The target is peptide methionine sulfoxide reductase MsrA from Methanococcus maripaludis.

Target sequence: MTNTETAVFGMGCFWSAEELFRKINGVISTEVGFMGGNIKNPTYGQVCRGRSGHIEVVNIIYNPKILKYDDLLELFWNNHDPTTPNRQGWDVGEQYSSHIFYFTEEQKLLAEKSFEKIQKNSELKIVTAIRKASDFFPAEEYHQKYFMKKNNCILNF

Starting nanobody, numbered sequentially along the chain: QVQLVESGGGLVQAGGSLRLSCTASGRTSSILKMAWFRQAPGKEREFLATVNRVLGVTYYMDSVKGRFTISRDKGKNTVYLQMDSLKPEDTAVYYCTAKEAGDLEWGYWGQGTQVTVSS

Modelled complex:
């Protein structure tokens, strides 16, 4: 029986976030979608219009014998700007907000500890929200593994 | 757009030191990381060190760890590479590069500065 765990992060455009994590040793699968908002089964268009409360997220299933939650947190912190409210780089909107969605009390404590460490070393205010995970709504298939599919352009189906 | 300009290269004897600098200009607000690579003649471009411009976290390849130090200016638009205990095999063109928040690839490159270490 394989023990697996789930991590969910919002760190800007979920295409780039998925490509970052899907290649990591110990990551079993990734899926992009939405979490944290008030619309069930949202479309990409509904989220982009704003006020849905949904965050673009990458849903990561991983093997905790190979990869620890702290390792995922380190990748999260070092691969986006956690100081820009409602924005990531040129992507403006609440859906691009920096978020950690935790599933367990241990994940919450580790996320909070990592936040304190990062804030201590940052001249700017860290604006990452640490929230309890809620329903995950997958984005349309077009969005899944976008960069992998783009790089494999010979598949005409 | 972002422009990167390296300086500080030159000729130095083995065991010596050089300090390279790289200044970013243009629309720099979304730059997340800056890094140094090098390319020796006939070899592939090699990653050396990076610094997270926002968080200040650094990372080094083992081949240069302890000899090279990456740092940044208080304004965060200039990064430095302090190179100590230089060896002839450090001879290369040294490139500064930058990556924007949300990007997977290094999107901006300087033109490079030559470092030559004589025996």

All structures here are computer models, and every effect on binding is predicted from them rather than measured.

The first step is V54→R in the nanobody's CDR2, where valine rests against target D81. The modelled interface deteriorates, and the starting design remains the current lead. R54 forms a salt bridge with D81, but binder S30 loses its hydrogen bond to target W90. The new charge pair may not repay that loss and the cost of shedding water.

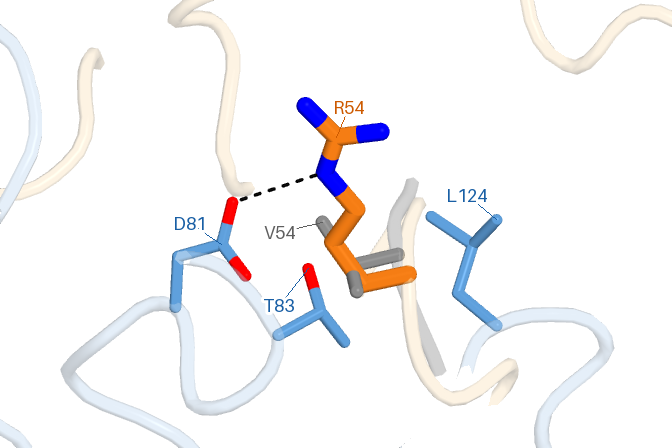
V54→R beside target D81, T83 and L124, with the old side chain gray, the new one orange and target residues blue. Only one of the repeated predictions is pictured each time, with dashes for its possible hydrogen bonds; the discussion ignores those that don't recur across predictions.

Next comes R27→S + G102→F. In CDR1, R27 lies against target W90, while in CDR3 the backbone of G102 hydrogen-bonds to target S16. This variant is predicted to bind far more weakly. No reliable pose emerges. A phenyl ring may not fit where glycine sat, though shortening residue 27 could also contribute.

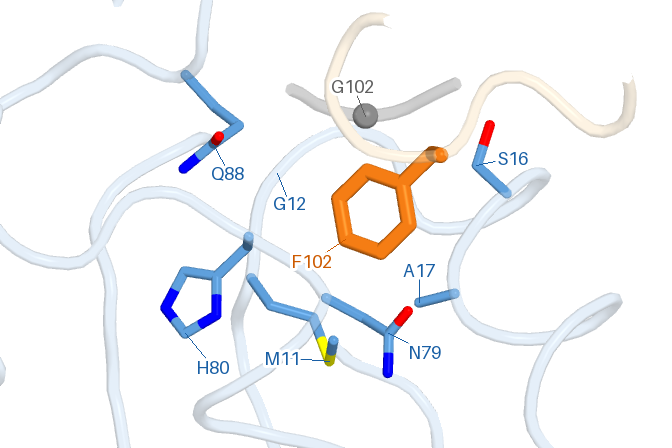
G102→F with target G12, S16, N79 and H80.

R27→Y + S30→I alters two CDR1 residues that touch target W90, the serine also through a hydrogen bond. The modelled interface improves, making this the current lead. Y27 keeps the W90 contact, and I30 meets both target G89 and W90. Aromatic and aliphatic surfaces probably suit this tryptophan better than polar ones, although the two contributions cannot be separated.

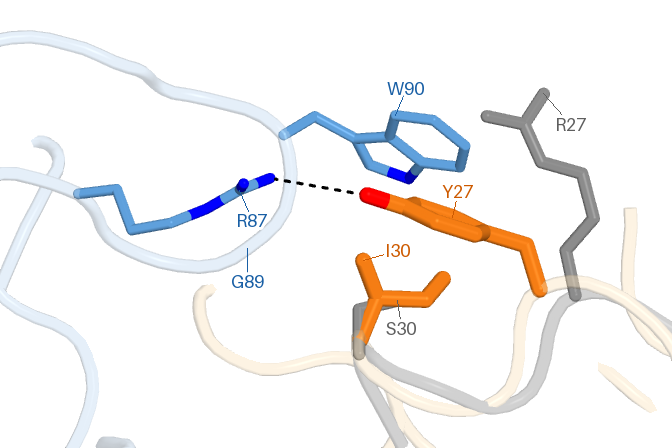
R27→Y + S30→I near target R87, G89 and W90.

In CDR3, A101→R + L104→N replaces an alanine that grazes target D81, Q88 and G89 and a leucine that contacts target E19 and F147. Predicted binding is much weaker, and the model cannot place the nanobody with confidence. Arginine may crowd the target loops, while asparagine offers F147 less nonpolar surface.

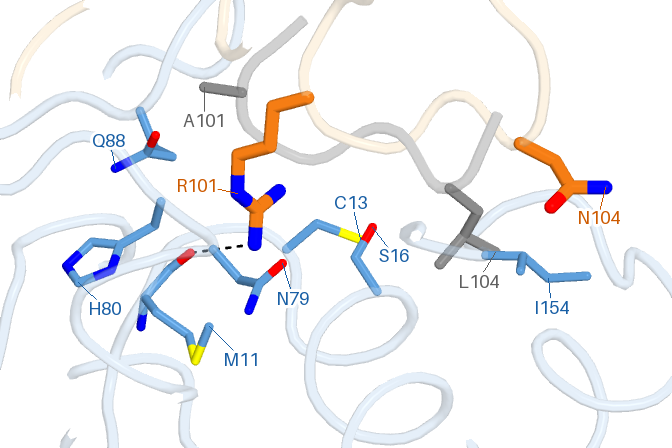
A101→R + L104→N with target S16, N79, H80 and Q88.

Y27→R + I30→G returns to CDR1, where Y27 touches target W90 and I30 touches target G89 and W90. The modelled interface deteriorates sharply. R27 still reaches W90, but G30 makes no lasting contact. Framework K74 loses its salt bridge to target E123, while binder L55 picks up target P82. Glycine likely uncovers part of W90 and loosens the binder loop, adding to any cost of losing tyrosine.

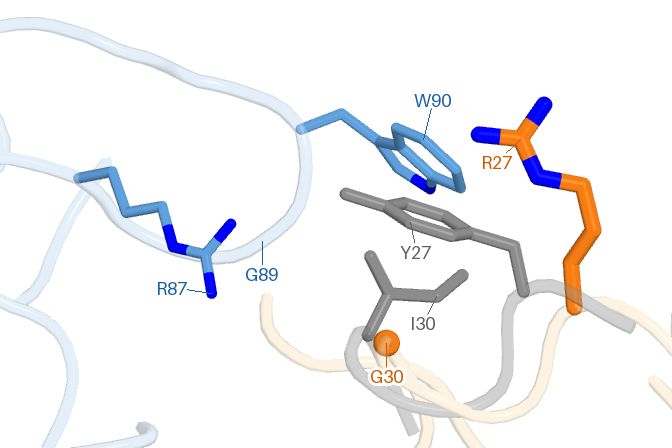
Y27→R + I30→G beside target R87, G89 and W90.

The next step, L55→F + L104→Q, exchanges two leucines. L55 in CDR2 sits against target helix residues W77 and I118, and L104 against target E19 and F147. The design is predicted to bind much more weakly and has no dependable pose. The ring could be too bulky, the glutamine too polar, or both.

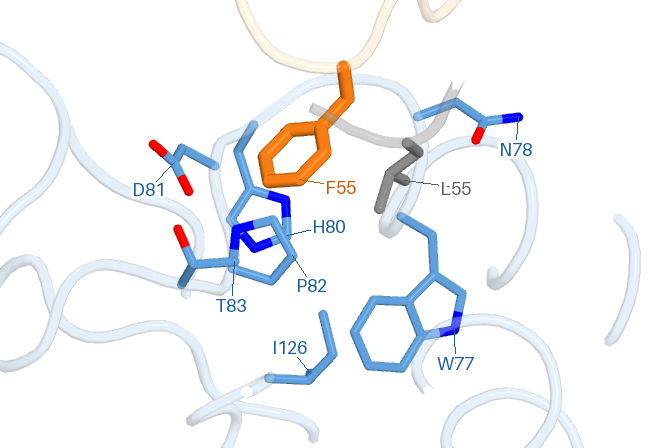
L55→F among target W77, N78, P82 and I126.

L104→I alone reshapes the side chain touching target E19 and F147. Predicted binding is essentially unchanged, so the current lead keeps leucine. I104 holds both contacts and adds target S16. Binder K33 gains a hydrogen bond to the backbone of target N78, and binder L55 reaches target P82. These additions bring no clear benefit, and either aliphatic residue seems adequate.

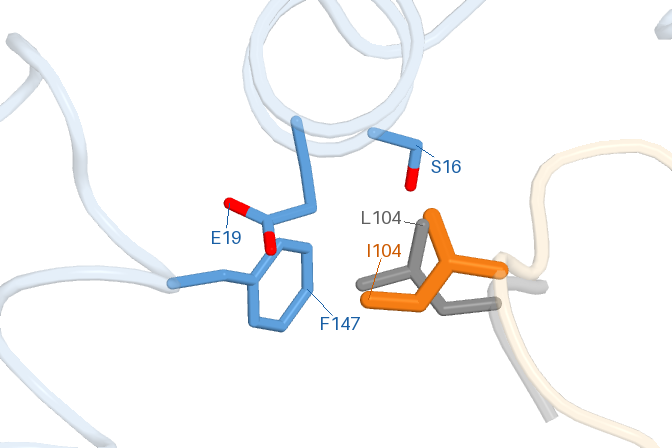
L104→I with target S16, E19 and F147.

I30→L + V54→I varies the residues lying against target G89 and W90 and against target D81, respectively. The modelled interface holds about level, and neither change is kept. Both new side chains meet the same partners as before, suggesting some tolerance for similar aliphatic shapes.

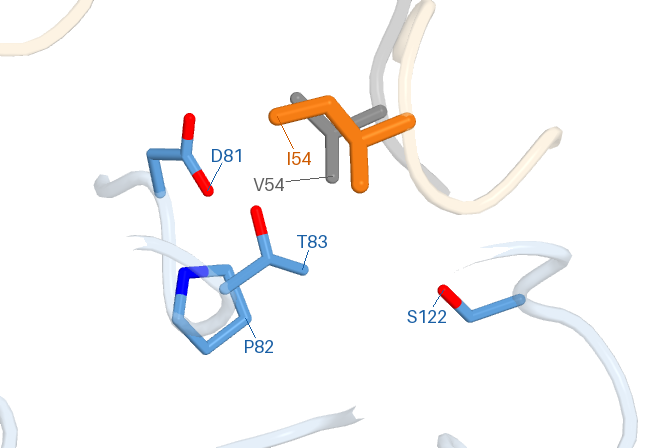
V54→I near target D81, P82, T83 and S122.

I31→L + E100→V pairs a CDR1 residue that has no persistent target contact with a CDR3 glutamate that hydrogen-bonds to target W90. The result is predicted to bind more tightly and becomes the current lead. L31 still lacks a steady partner, and V100 only brushes target G89 and W90, so the contacts do not explain the gain. Removing a charge near W90 or altering loop shape might help.

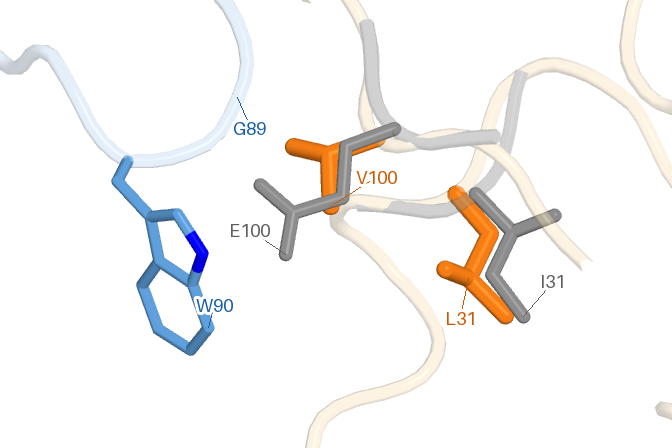
I31→L + E100→V with target G89 and W90.

L32→Y + K33→D follows in CDR1. L32 lies along target N79, H80 and D81, while K33 leans on target N78 and hydrogen-bonds to its backbone and to N79. A large deterioration of the modelled interface results. Y32 hydrogen-bonds to the backbones of target W77 and H80 and still touches H80 and D81, but D33 scarcely reaches N78. Aspartate cannot replace lysine as a donor to a backbone carbonyl, a plausible cause, though tyrosine's bulk may also matter.

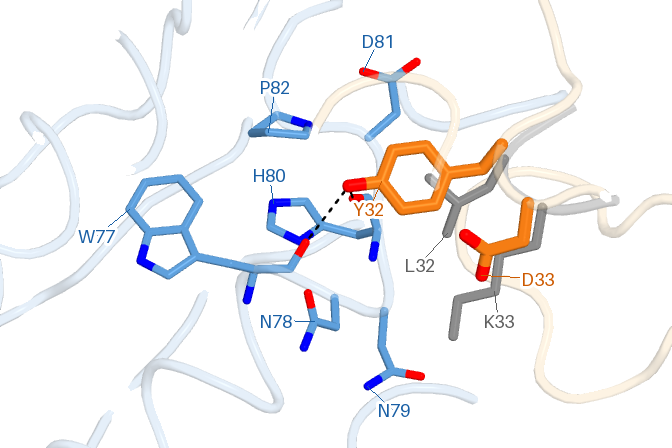
L32→Y + K33→D along target W77 through P82.

K33→R + L55→T changes the same lysine, bonded to target N78 and N79, and the leucine against target W77 and I118. This pair is predicted to bind more weakly. R33 retains only the bond to the N78 backbone, and T55 only the I118 contact. Binder L32 loses target D81, although binder V54 gains target P82. Reduced hydrogen bonding and thinner nonpolar packing may both contribute.

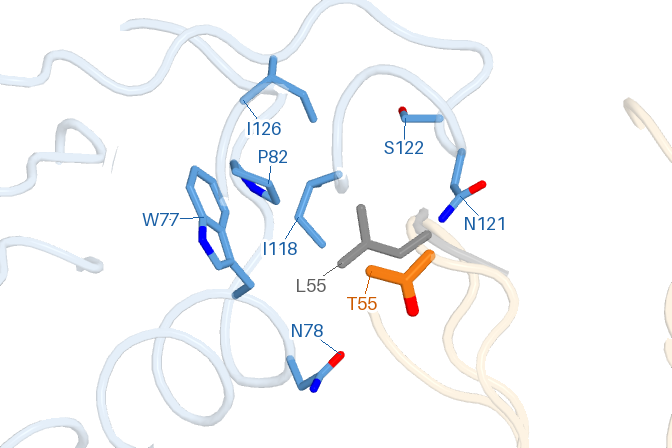
L55→T near target W77, N78, P82 and I118.

L55→I now changes that leucine by itself, at its contact with target W77 and I118. The modelled interface improves, and isoleucine joins the current lead. I55 keeps both partners and adds target N78. Branching closer to the backbone probably fits this helical surface better while preserving the hydrophobic bulk that threonine lacks.

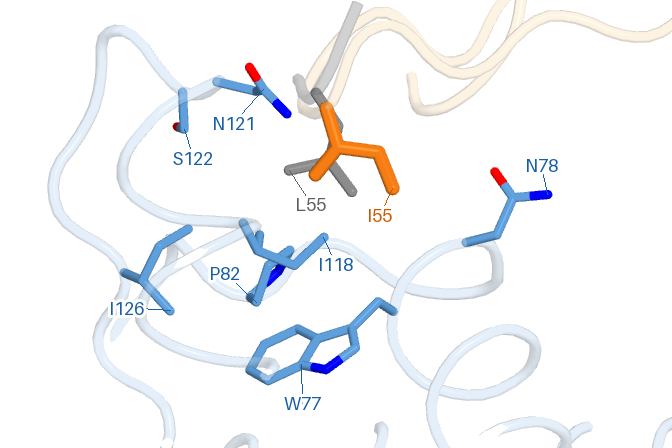
L55→I near target W77, N78, P82 and I118.

L32→H + A101→Y places rings where leucine contacts target N79, H80 and D81 and where alanine skims target D81, Q88 and G89. Binding is predicted to be far weaker. With no trustworthy pose, the cause is uncertain: histidine may be too polar for its site, or tyrosine too large.

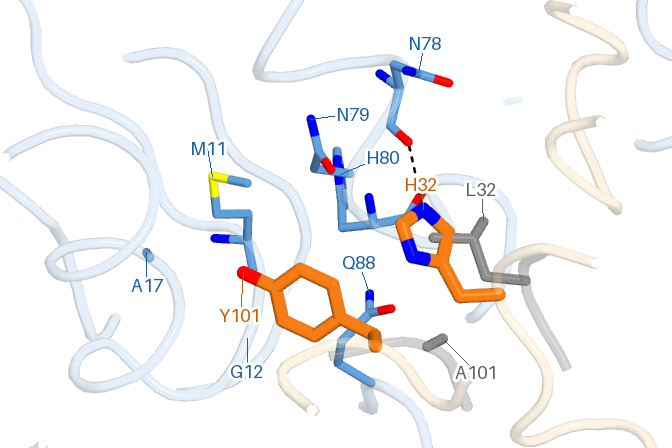
L32→H + A101→Y with target N78, N79, H80 and Q88.

In Y27→R + K33→R, arginines replace the tyrosine on target W90 and the lysine bonded to target N78 and N79. The modelled interface deteriorates greatly. R27 touches W90 but sits close to target R87, where like charges probably repel. R33 keeps the hydrogen bonds without lysine's packing against N78. Target D81 also loses binder L32 and gains binder V54. Either change could share in the decline.

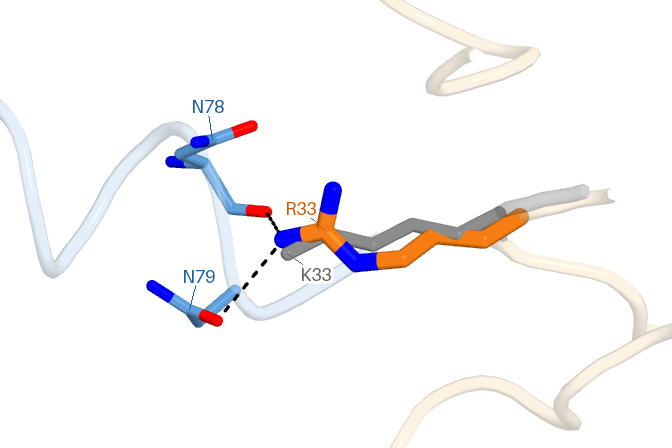
K33→R beside target N78 and N79.

A101→L enlarges the alanine that lightly touches target D81, Q88 and G89. The variant is predicted to bind far more weakly, so the current lead stands. L101 presses against target H80 and D81, and the pose shifts. Binder V54 gains D81, but binder Y27, I30 and L32 lose target W90, G89 and D81, respectively. The extra bulk appears to pry CDR1 away, consistent with the results for the pairs containing R101 or Y101.

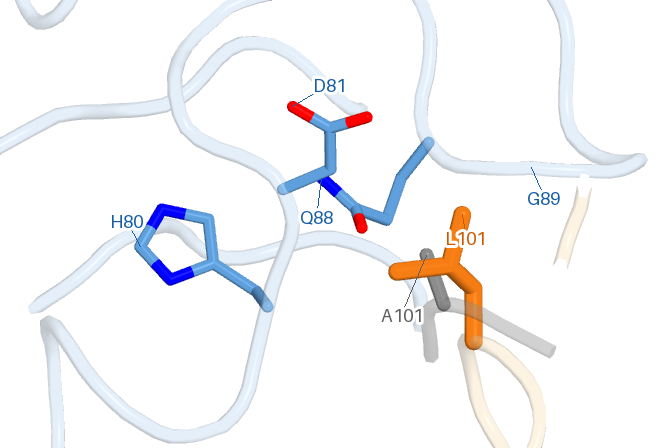
A101→L among target H80, D81, Q88 and G89.

The best design carries R27→Y + S30→I + I31→L + L55→I + E100→V. Its interface is modelled with confidence, and it is predicted to bind far more tightly than the starting nanobody.

Final sequence: QVQLVESGGGLVQAGGSLRLSCTASGYTSILLKMAWFRQAPGKEREFLATVNRVIGVTYYMDSVKGRFTISRDKGKNTVYLQMDSLKPEDTAVYYCTAKVAGDLEWGYWGQGTQVTVSS

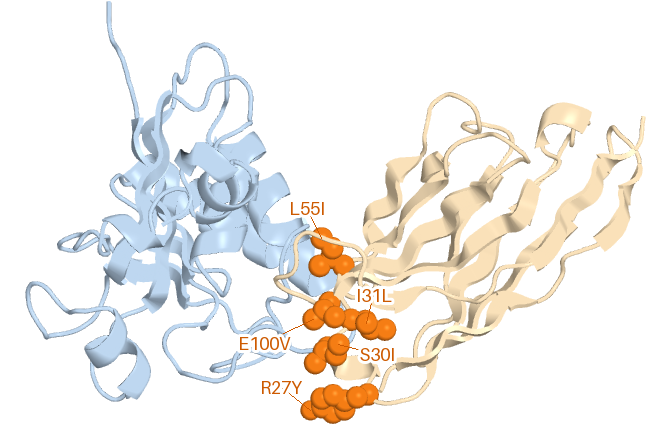
The final complex, with the target pale blue, the binder pale orange and side chains that differ from the start as orange spheres.

Against MsrA, the predictions favor uncharged, largely nonpolar cover for the target's G89–W90 loop: tyrosine at binder position 27 and isoleucine or leucine at 30. Along target N78–D81, they favor keeping binder L32 for packing and K33 for both packing and hydrogen bonding. Binder N52 and V57, never varied, also engage N78 in the final model.

On the target helices, the models prefer aliphatic side chains, with binder I55 against W77, N78 and I118, and leucine or isoleucine at 104 against E19 and F147. Binder L31 and V100 are favored as a pair, for unclear reasons.

The predictions also favor keeping binder A101 small, and probably G102, whose backbone bonds to target S16. They disfavor bulk at 101 and arginine at 54. Paired changes also argue, less directly, against arginine at 27, glycine at 30, rings at 32 or 55, replacing K33, and polar residues at 55 or 104.